The target is a lipocalin-like domain-containing protein from Rhodonellum, possibly a single domain of the full protein, and the binder is a 94-residue helical minibinder.

Target sequence: MDQGQTEVMAGHFLVGNWTNFEYEMDAFTMEKSKNLASNVYGYSFRKDGTLIQRSNSGWCGTPPVVTSDFQGTWRILGEEVIIEAKYWGGISVQTWKVTQLSNKTLRIEILSSEYREE

Starting binder: QRRRTPERIASIILAILRQFPGNFTAEDVEKFMEYLEEHLDEREIEELFDLLEEELKKHSDDDPESPGHSRLRFIFNQMKRQFARYKKERRRLQ

Modelled complex:
């Protein structure tokens, strides 16, 4: 019947670059961008199910922001998105519920977040 | 529909603060605390703070000189300060 996980990911509106995070309680909103800027947080979702997470280089959170690119994967499970990505402190595994998706805006609620050491 | 649990909220806060702390402002702290005060009772907020404190202790013991660690502790202390004001105000209105 439907085997469409890979095909869905290839055609999914998530594919692309997302940046300019705005925090809303237990959710956040991102804007679609042609490219990710240096030292600005963001995600690049690729059609093959891989991603780049541009996130804080280390434990330091004090501006100016310094970022590194970390590799990860994403996949669709029903109406949810599973994000597994490296970050400065290990591996982050998050489940998102997409609450708004257009050609300009992605809004997600974080349903769960787990951390593992490498 | 279902209430958000302290455990779920703690994991969300930590997801943001561990990976994307640099844009987290005092205004964001105020917004988070207002949300908590609207949706959780005092016991639930205290439980949330216990979960956050446990997580922060793991990093304090290992690398106390990390600037990022100090930032997260600073943010958490701001949250606790606002909660203390909230509790004081509720007692005055009783």
């Amino acid at each position: 019947m439907d085997q469409g996980q890979t095909e869905v990911m290839a055609g999914h509106f998530l594919v692309g670059n997302w940046t300019n995070f705005e925090y809303e309680m237990d959710a956040f909103t991102m804007e679609k961008s042609k490219n990710l800027a240096s030292n600005v947080y963001g995600y690049s979702f690729r059609k093959d199910g891989t991603l780049i997470q541009r996130s804080n280089s280390g434990w330091c959170g004090t501006p100016p922001v310094v970022t590194s690119d970390f590799q990860g994967t994403w996949r669709i499970l029903g109406e949810e998105v599973i994000i597994e990505a490296k970050y400065w402190g290990g591996i982050s595994v998050q489940t998102w519920k997409v609450t708004q998706l257009s050609n300009k805006t992605l809004r997600i609620e974080i349903l769960s977040s787990e951390y593992r050491e490498e | 529909q279902r209430r958000r649990t302290p455990e779920r909220i703690a994991s969300i806060i930590l997801a943001i603060l561990r990976q994307f702390p640099g844009n987290f402002t005092a205004e964001d702290v105020e917004k988070f605390m207002e949300y908590l005060e609207e949706h959780l009772d005092e016991r639930e907020i205290e439980e949330l703070f216990d979960l956050l404190e446990e997580e922060l202790k793991k990093h304090s013991d290992d690398d106390p000189e990390s600037p990022g660690h100090s930032r997260l502790r600073f943010i958490f202390n701001q949250m606790k300060r606002q909660f203390a004001r909230y509790k004081k105000e509720r007692r005055r209105l009783q």

The site is a stretch of β-strands and adjoining loops rich in aromatic residues, among them target F21, Y23, Y41, Y43 and Y87. Polar Q53, S55 and N56 lie alongside, with M25 and W59 elsewhere on the same surface. The binder meets it mainly through helix 1 and the following loop, with further contacts from its other helices.

Every structure here is computed, and each binding outcome comes from scoring those models, not from measurement. Substitutions always refer to the binder, and each variant is built on the best design so far, the incumbent.

## Variant 1: H39K

Binder H39, in helix 2, has no stable contact with the target. Introduced into this binder, H39K is predicted to be neutral for binding. The lysine finds no partner either, which probably explains the indifference. The starting design remains the incumbent.

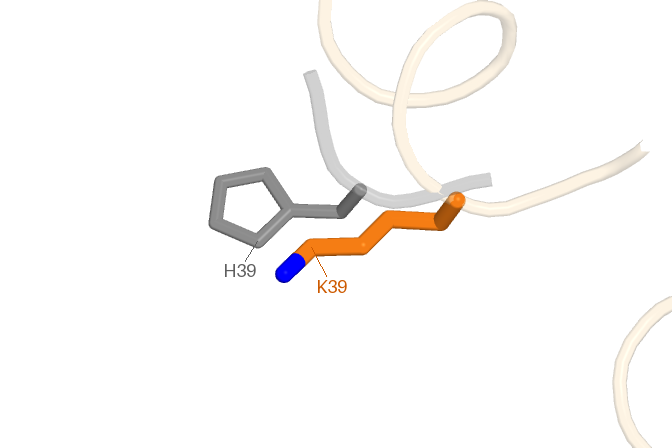
H39K, with no target residue near enough to draw; close-ups show old side chains in gray, new ones in orange and target residues in blue. In every panel, a dashed line is a polar contact in that particular model; some don't hold up in repeat predictions, and the text doesn't count them.

## Variant 2: F20L/F32L

Binder F20, in the loop after helix 1, nestles among target F21, Y41, Y43, Q53 and S55, and its backbone hydrogen-bonds to Y23. Binder F32, in helix 2, rests against target M25. The predicted binding outlook for F20L/F32L is strongly negative. No reliable bound arrangement emerges. Leucine may fill the aromatic pocket less well than a flat ring, but the two substitutions cannot be separated.

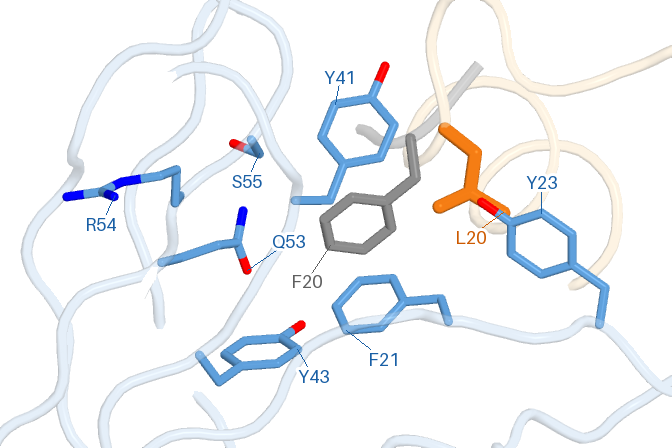
F20L overlaid on the incumbent's pose, with target F21, Y23, Y41, Y43 and Q53.

## Variant 3: Q19Y/P21V

Binder Q19, at the end of helix 1, hydrogen-bonds to target Q53, pairs backbones with N56 and touches Y87. Binder P21, in the loop, contacts target N56 and G61. Set against the incumbent, Q19Y/P21V is predicted to be a far weaker binder. Its placement becomes uncertain. Tyrosine may be too bulky for glutamine's polar niche, or losing proline may loosen the loop.

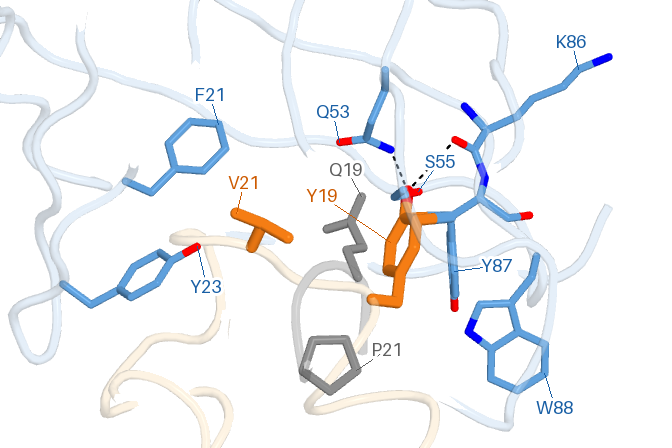
Q19Y/P21V, with target Q53, S55, Y87 and W88.

## Variant 4: F32P

Binder F32 lies against target M25 from helix 2. For F32P, predicted target affinity is much lower than the incumbent's. The complex cannot be modelled with confidence. Proline lacks the backbone NH that a helix needs, so the damage plausibly reaches the binder's own fold.

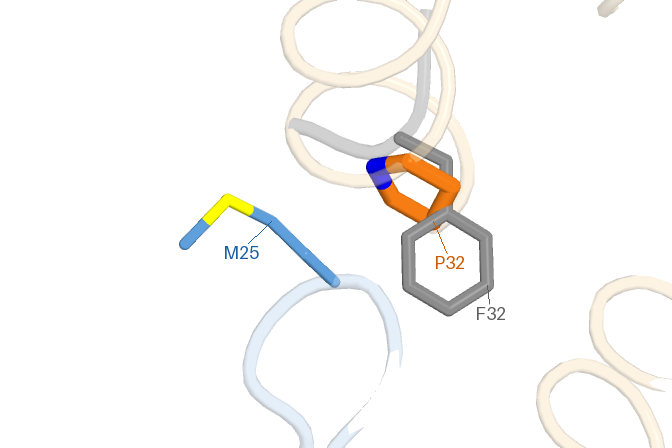
F32P overlaid on the incumbent's pose, with target M25.

## Variant 5: F32Y

The same binder F32, next to target M25, now becomes tyrosine. Introduced here, F32Y is a neutral change for predicted binding. Y32 keeps the M25 contact and hydrogen-bonds to its backbone. Binder N23 gains a hydrogen bond to target Y23, while binder R8 and F20 lose theirs to target L111 and Y23. Gains and losses seem to cancel, and the incumbent stays.

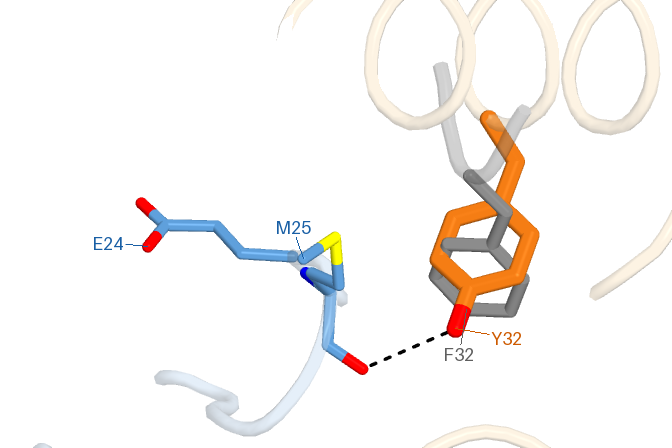
F32Y, with target E24 and M25.

## Variant 6: A15L/P21F

Binder A15, in helix 1, makes a backbone hydrogen bond to target Y115, and binder P21 touches target N56 and G61. The computed binding outlook for A15L/P21F is neutral. L15 trades the Y115 bond for contact with target Q94, while F21 retains N56 and hydrogen-bonds through its backbone to target Y41. The pair is not kept, but it suggests that proline is dispensable at 21.

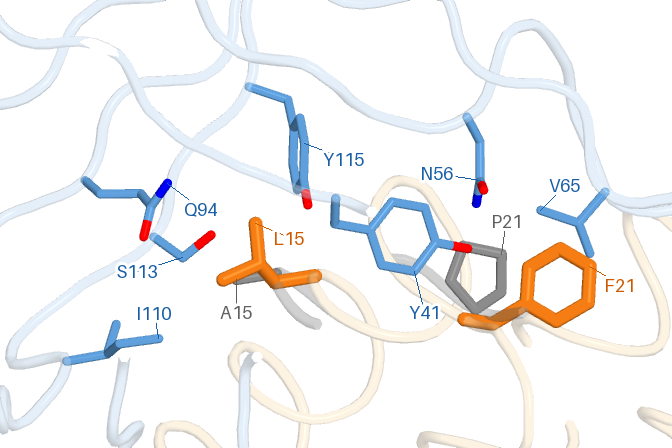
A15L/P21F, with target Y41, N56, Q94 and Y115.

## Variant 7: L14F/F20L

Binder L14, in helix 1, hydrogen-bonds through its backbone to target Y115, and binder F20 occupies the aromatic pocket. Against the incumbent, L14F/F20L is expected to bind far more weakly. No dependable pose is found. F20L is shared with variant 2 and is the likelier cause, although L14F may contribute.

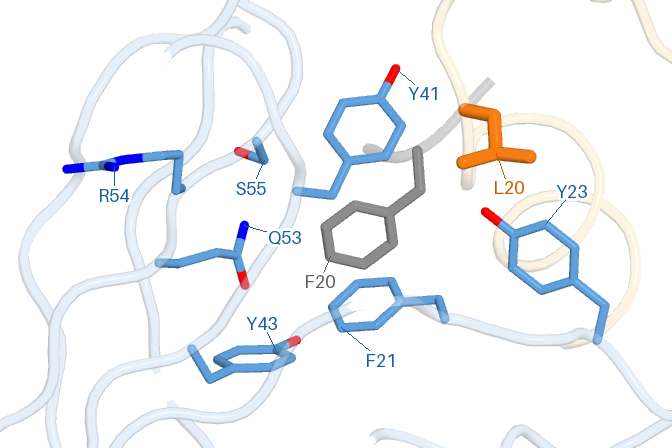
F20L overlaid on the incumbent's pose, with target F21, Y41, Y43 and S55.

## Variant 8: Q19E/F24Y

Binder Q19 engages target Q53, N56 and Y87, and binder F24, in the loop, leans on target Y23. For Q19E/F24Y, modelled affinity falls far below the incumbent's. The docking is unresolved. Glutamate keeps glutamine's shape but adds charge and loses the amide donor, which may not suit this niche. The hydroxyl added at 24 could also matter.

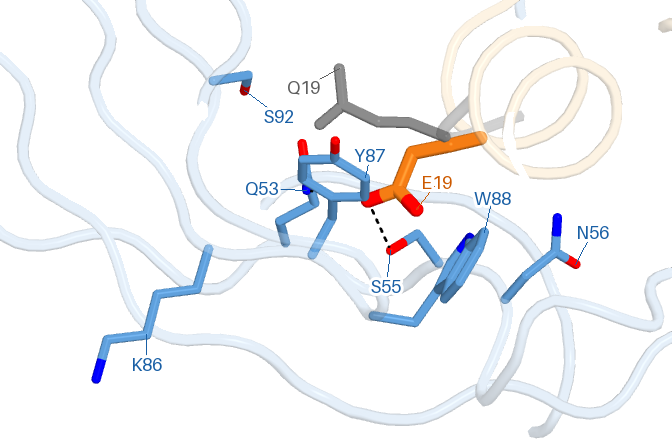
Q19E, with target Q53, N56, Y87 and S92.

## Variant 9: F20L/R71M

Binder F20 sits among target F21, Y41 and Y43, and binder R71, in helix 4, touches target G61. Together, F20L/R71M is a major setback for predicted binding. Again the binder has no trustworthy position. F20L has now fared badly with three different partners, which implicates it without isolating it.

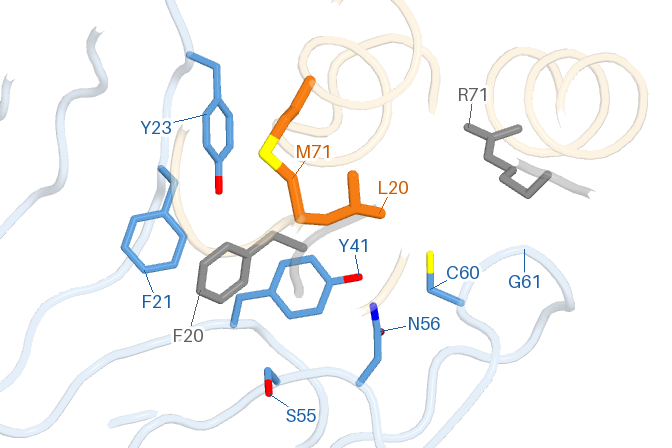
F20L/R71M, with target F21, Y41, S55 and G61.

## Variant 10: L14V

Binder L14 reaches target Y115 through a backbone hydrogen bond. The binding outlook for L14V is predicted to be neutral. V14 has no lasting target contact, so that bond apparently contributes little. The incumbent is unchanged.

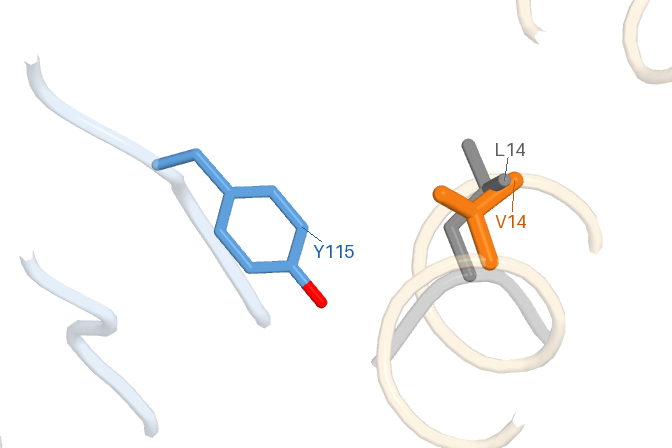
L14V, with target Y115.

## Variant 11: F20Y

Binder F20 is surrounded by target F21, Y41, Y43, Q53 and S55. Set against the incumbent, F20Y is a weaker binder in the prediction. Its bound geometry is uncertain. Only a hydroxyl has been added, so the pocket probably lacks room or a hydrogen-bonding partner for it. Alongside the leucine variants, this suggests a close fit to phenylalanine.

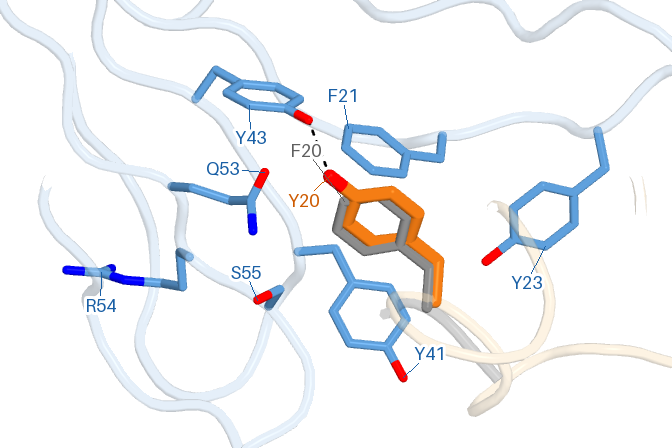
F20Y, with target F21, Y41, Y43, Q53 and S55.

## Variant 12: N23I/D28Q

Binder N23, in the loop, contacts target Y23 and Y41, while binder D28, in helix 2, only grazes target Y23. For N23I/D28Q, predicted affinity is higher than the incumbent's. I23 lies against target F21, F28 and Y41, and Q28 stays marginal. Binder F20 gains target F28 but loses its backbone bond to Y23, which binder I12 now touches. A hydrophobic side chain likely suits these rings better than an amide, though removing the charge at 28 may also help. This variant becomes the incumbent.

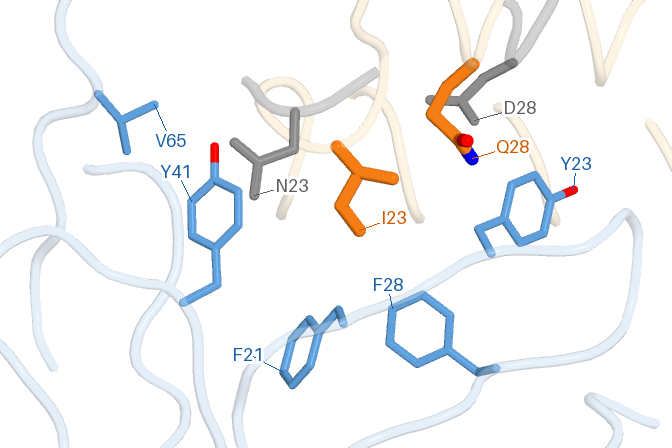
N23I/D28Q, with target F21, Y23, F28 and Y41.

## Variant 13: I13L

Binder I13, in helix 1, just brushes target Y23. Introduced into the incumbent, I13L is an improvement for predicted binding. L13 settles against that ring, and binder Y35 exchanges its target M25 contact for a hydrogen bond to E24. Leucine branches farther from the backbone, which probably gives it a better reach to Y23, and it also favors helices. I13L is carried forward.

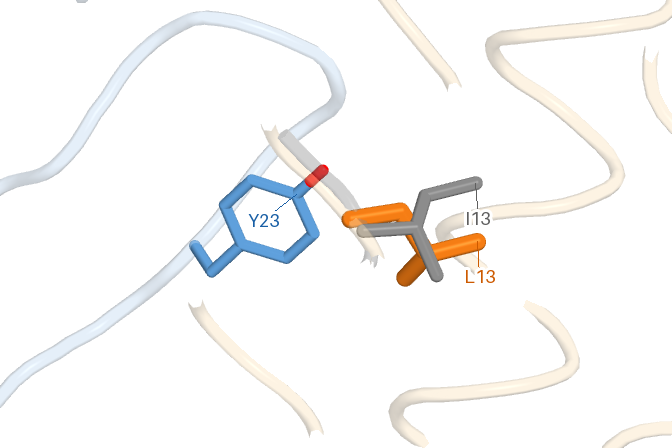
I13L, with target Y23.

## Variant 14: H59R/L72I

Binder H59, in helix 3, touches and hydrogen-bonds to target W59 in the incumbent, and binder L72, in helix 4, also contacts that tryptophan. The computed binding outlook for H59R/L72I is positive. R59 only skims target Y115 and E117, and I72 has no persistent contact. Binder R18 also leaves target W59, while binder Y35 returns from E24 to M25. These contacts do not explain the gain. Both substitutions join the incumbent.

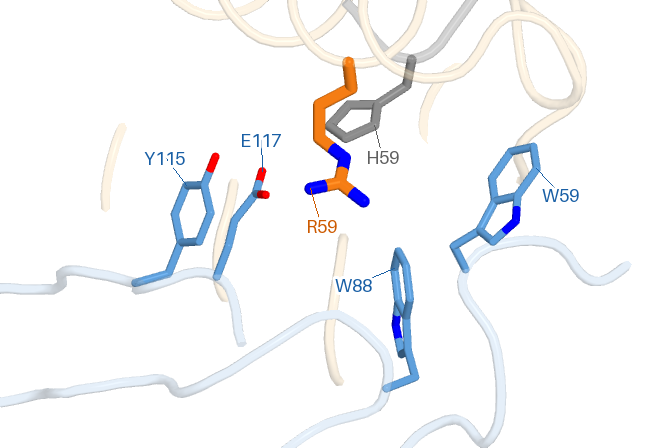
H59R, with target W59, W88, Y115 and E117.

## Variant 15: V29A/K31R

Binder V29 and K31, both in helix 2, make no consistent target contact. Compared with the incumbent, V29A/K31R is predicted to bind far more weakly. Neither new residue engages the target, but binder R4 and I9 lose target M25, and binder R8 loses D26. New contacts from binder A15 to target Y115 and binder R59 to target W59 apparently do not compensate. The smaller alanine may disturb the binder's core and shift helix 1, although K31R cannot be excluded.

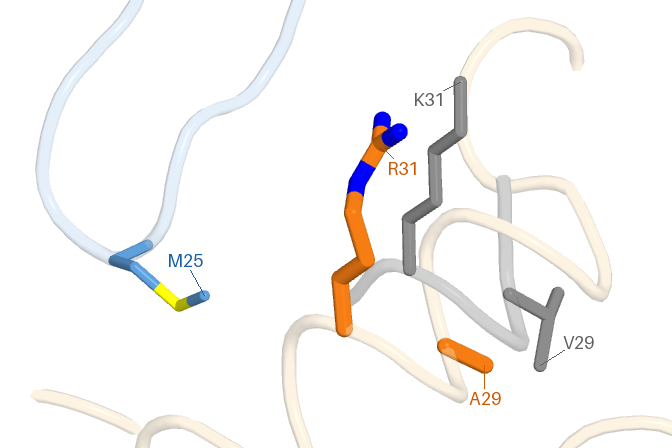
V29A/K31R, with target M25.

## Variant 16: L14R/Q19D

Binder L14 has no regular target contact in the incumbent. Binder Q19 hydrogen-bonds to target Q53 and S92, pairs backbones with N56 and touches Y87. For L14R/Q19D, expected affinity is much lower. The model gives no convincing complex. Aspartate is shorter and charged, and probably cannot reproduce glutamine's bonds, though L14R is untested alone.

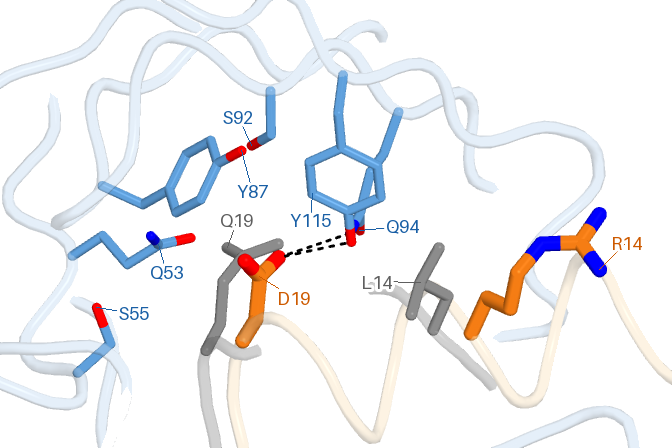
L14R/Q19D, with target Q53, Y87, S92 and Y115.

## The overall best design

The best design is variant 14, carrying I13L/N23I/D28Q/H59R/L72I. Its interface is confidently modelled, and its predicted binding is far better than the starting design's.

Final binder: QRRRTPERIASILLAILRQFPGIFTAEQVEKFMEYLEEHLDEREIEELFDLLEEELKKRSDDDPESPGHSRIRFIFNQMKRQFARYKKERRRLQ

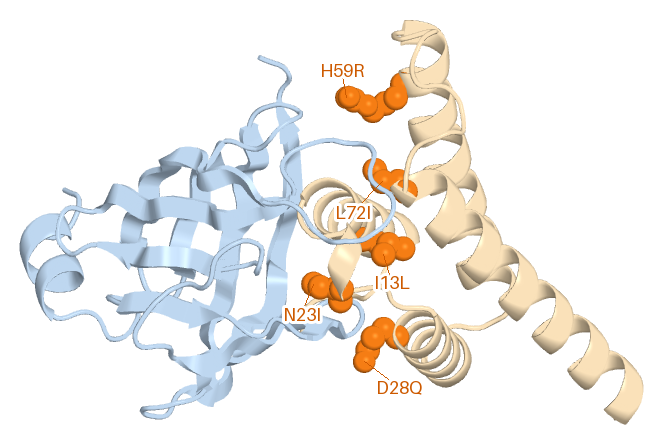
The final complex, with the target in pale blue, the binder in pale orange and side chains that differ from the start as orange spheres.

## What this target wants

The predictions favor phenylalanine at binder position 20, among target F21, F28, Y41 and Y43, with hydrophobic support around it. That support includes leucine at 13 against target Y23 and, with credit shared with D28Q, isoleucine at 23. They also favor glutamine at 19, bonded to target Q53 and S92. Every variant replacing it fares far worse, though always with a second substitution.

In the final model, binder I12, I16 and F24 also cover target Y23, while binder R4 and R8 form salt bridges with target D26, and R8 with E109. These contacts are untested, except for F24 within a pair. Phenylalanine and tyrosine both suit position 32, and positions 14, 15, 21 and 39 tolerate some change.

The predictions argue against tyrosine at 20 and proline at 32, and less directly against leucine at 20 and acidic or bulky residues at 19. Residues without target contacts also deserve care, since V29A/K31R carries a large predicted cost.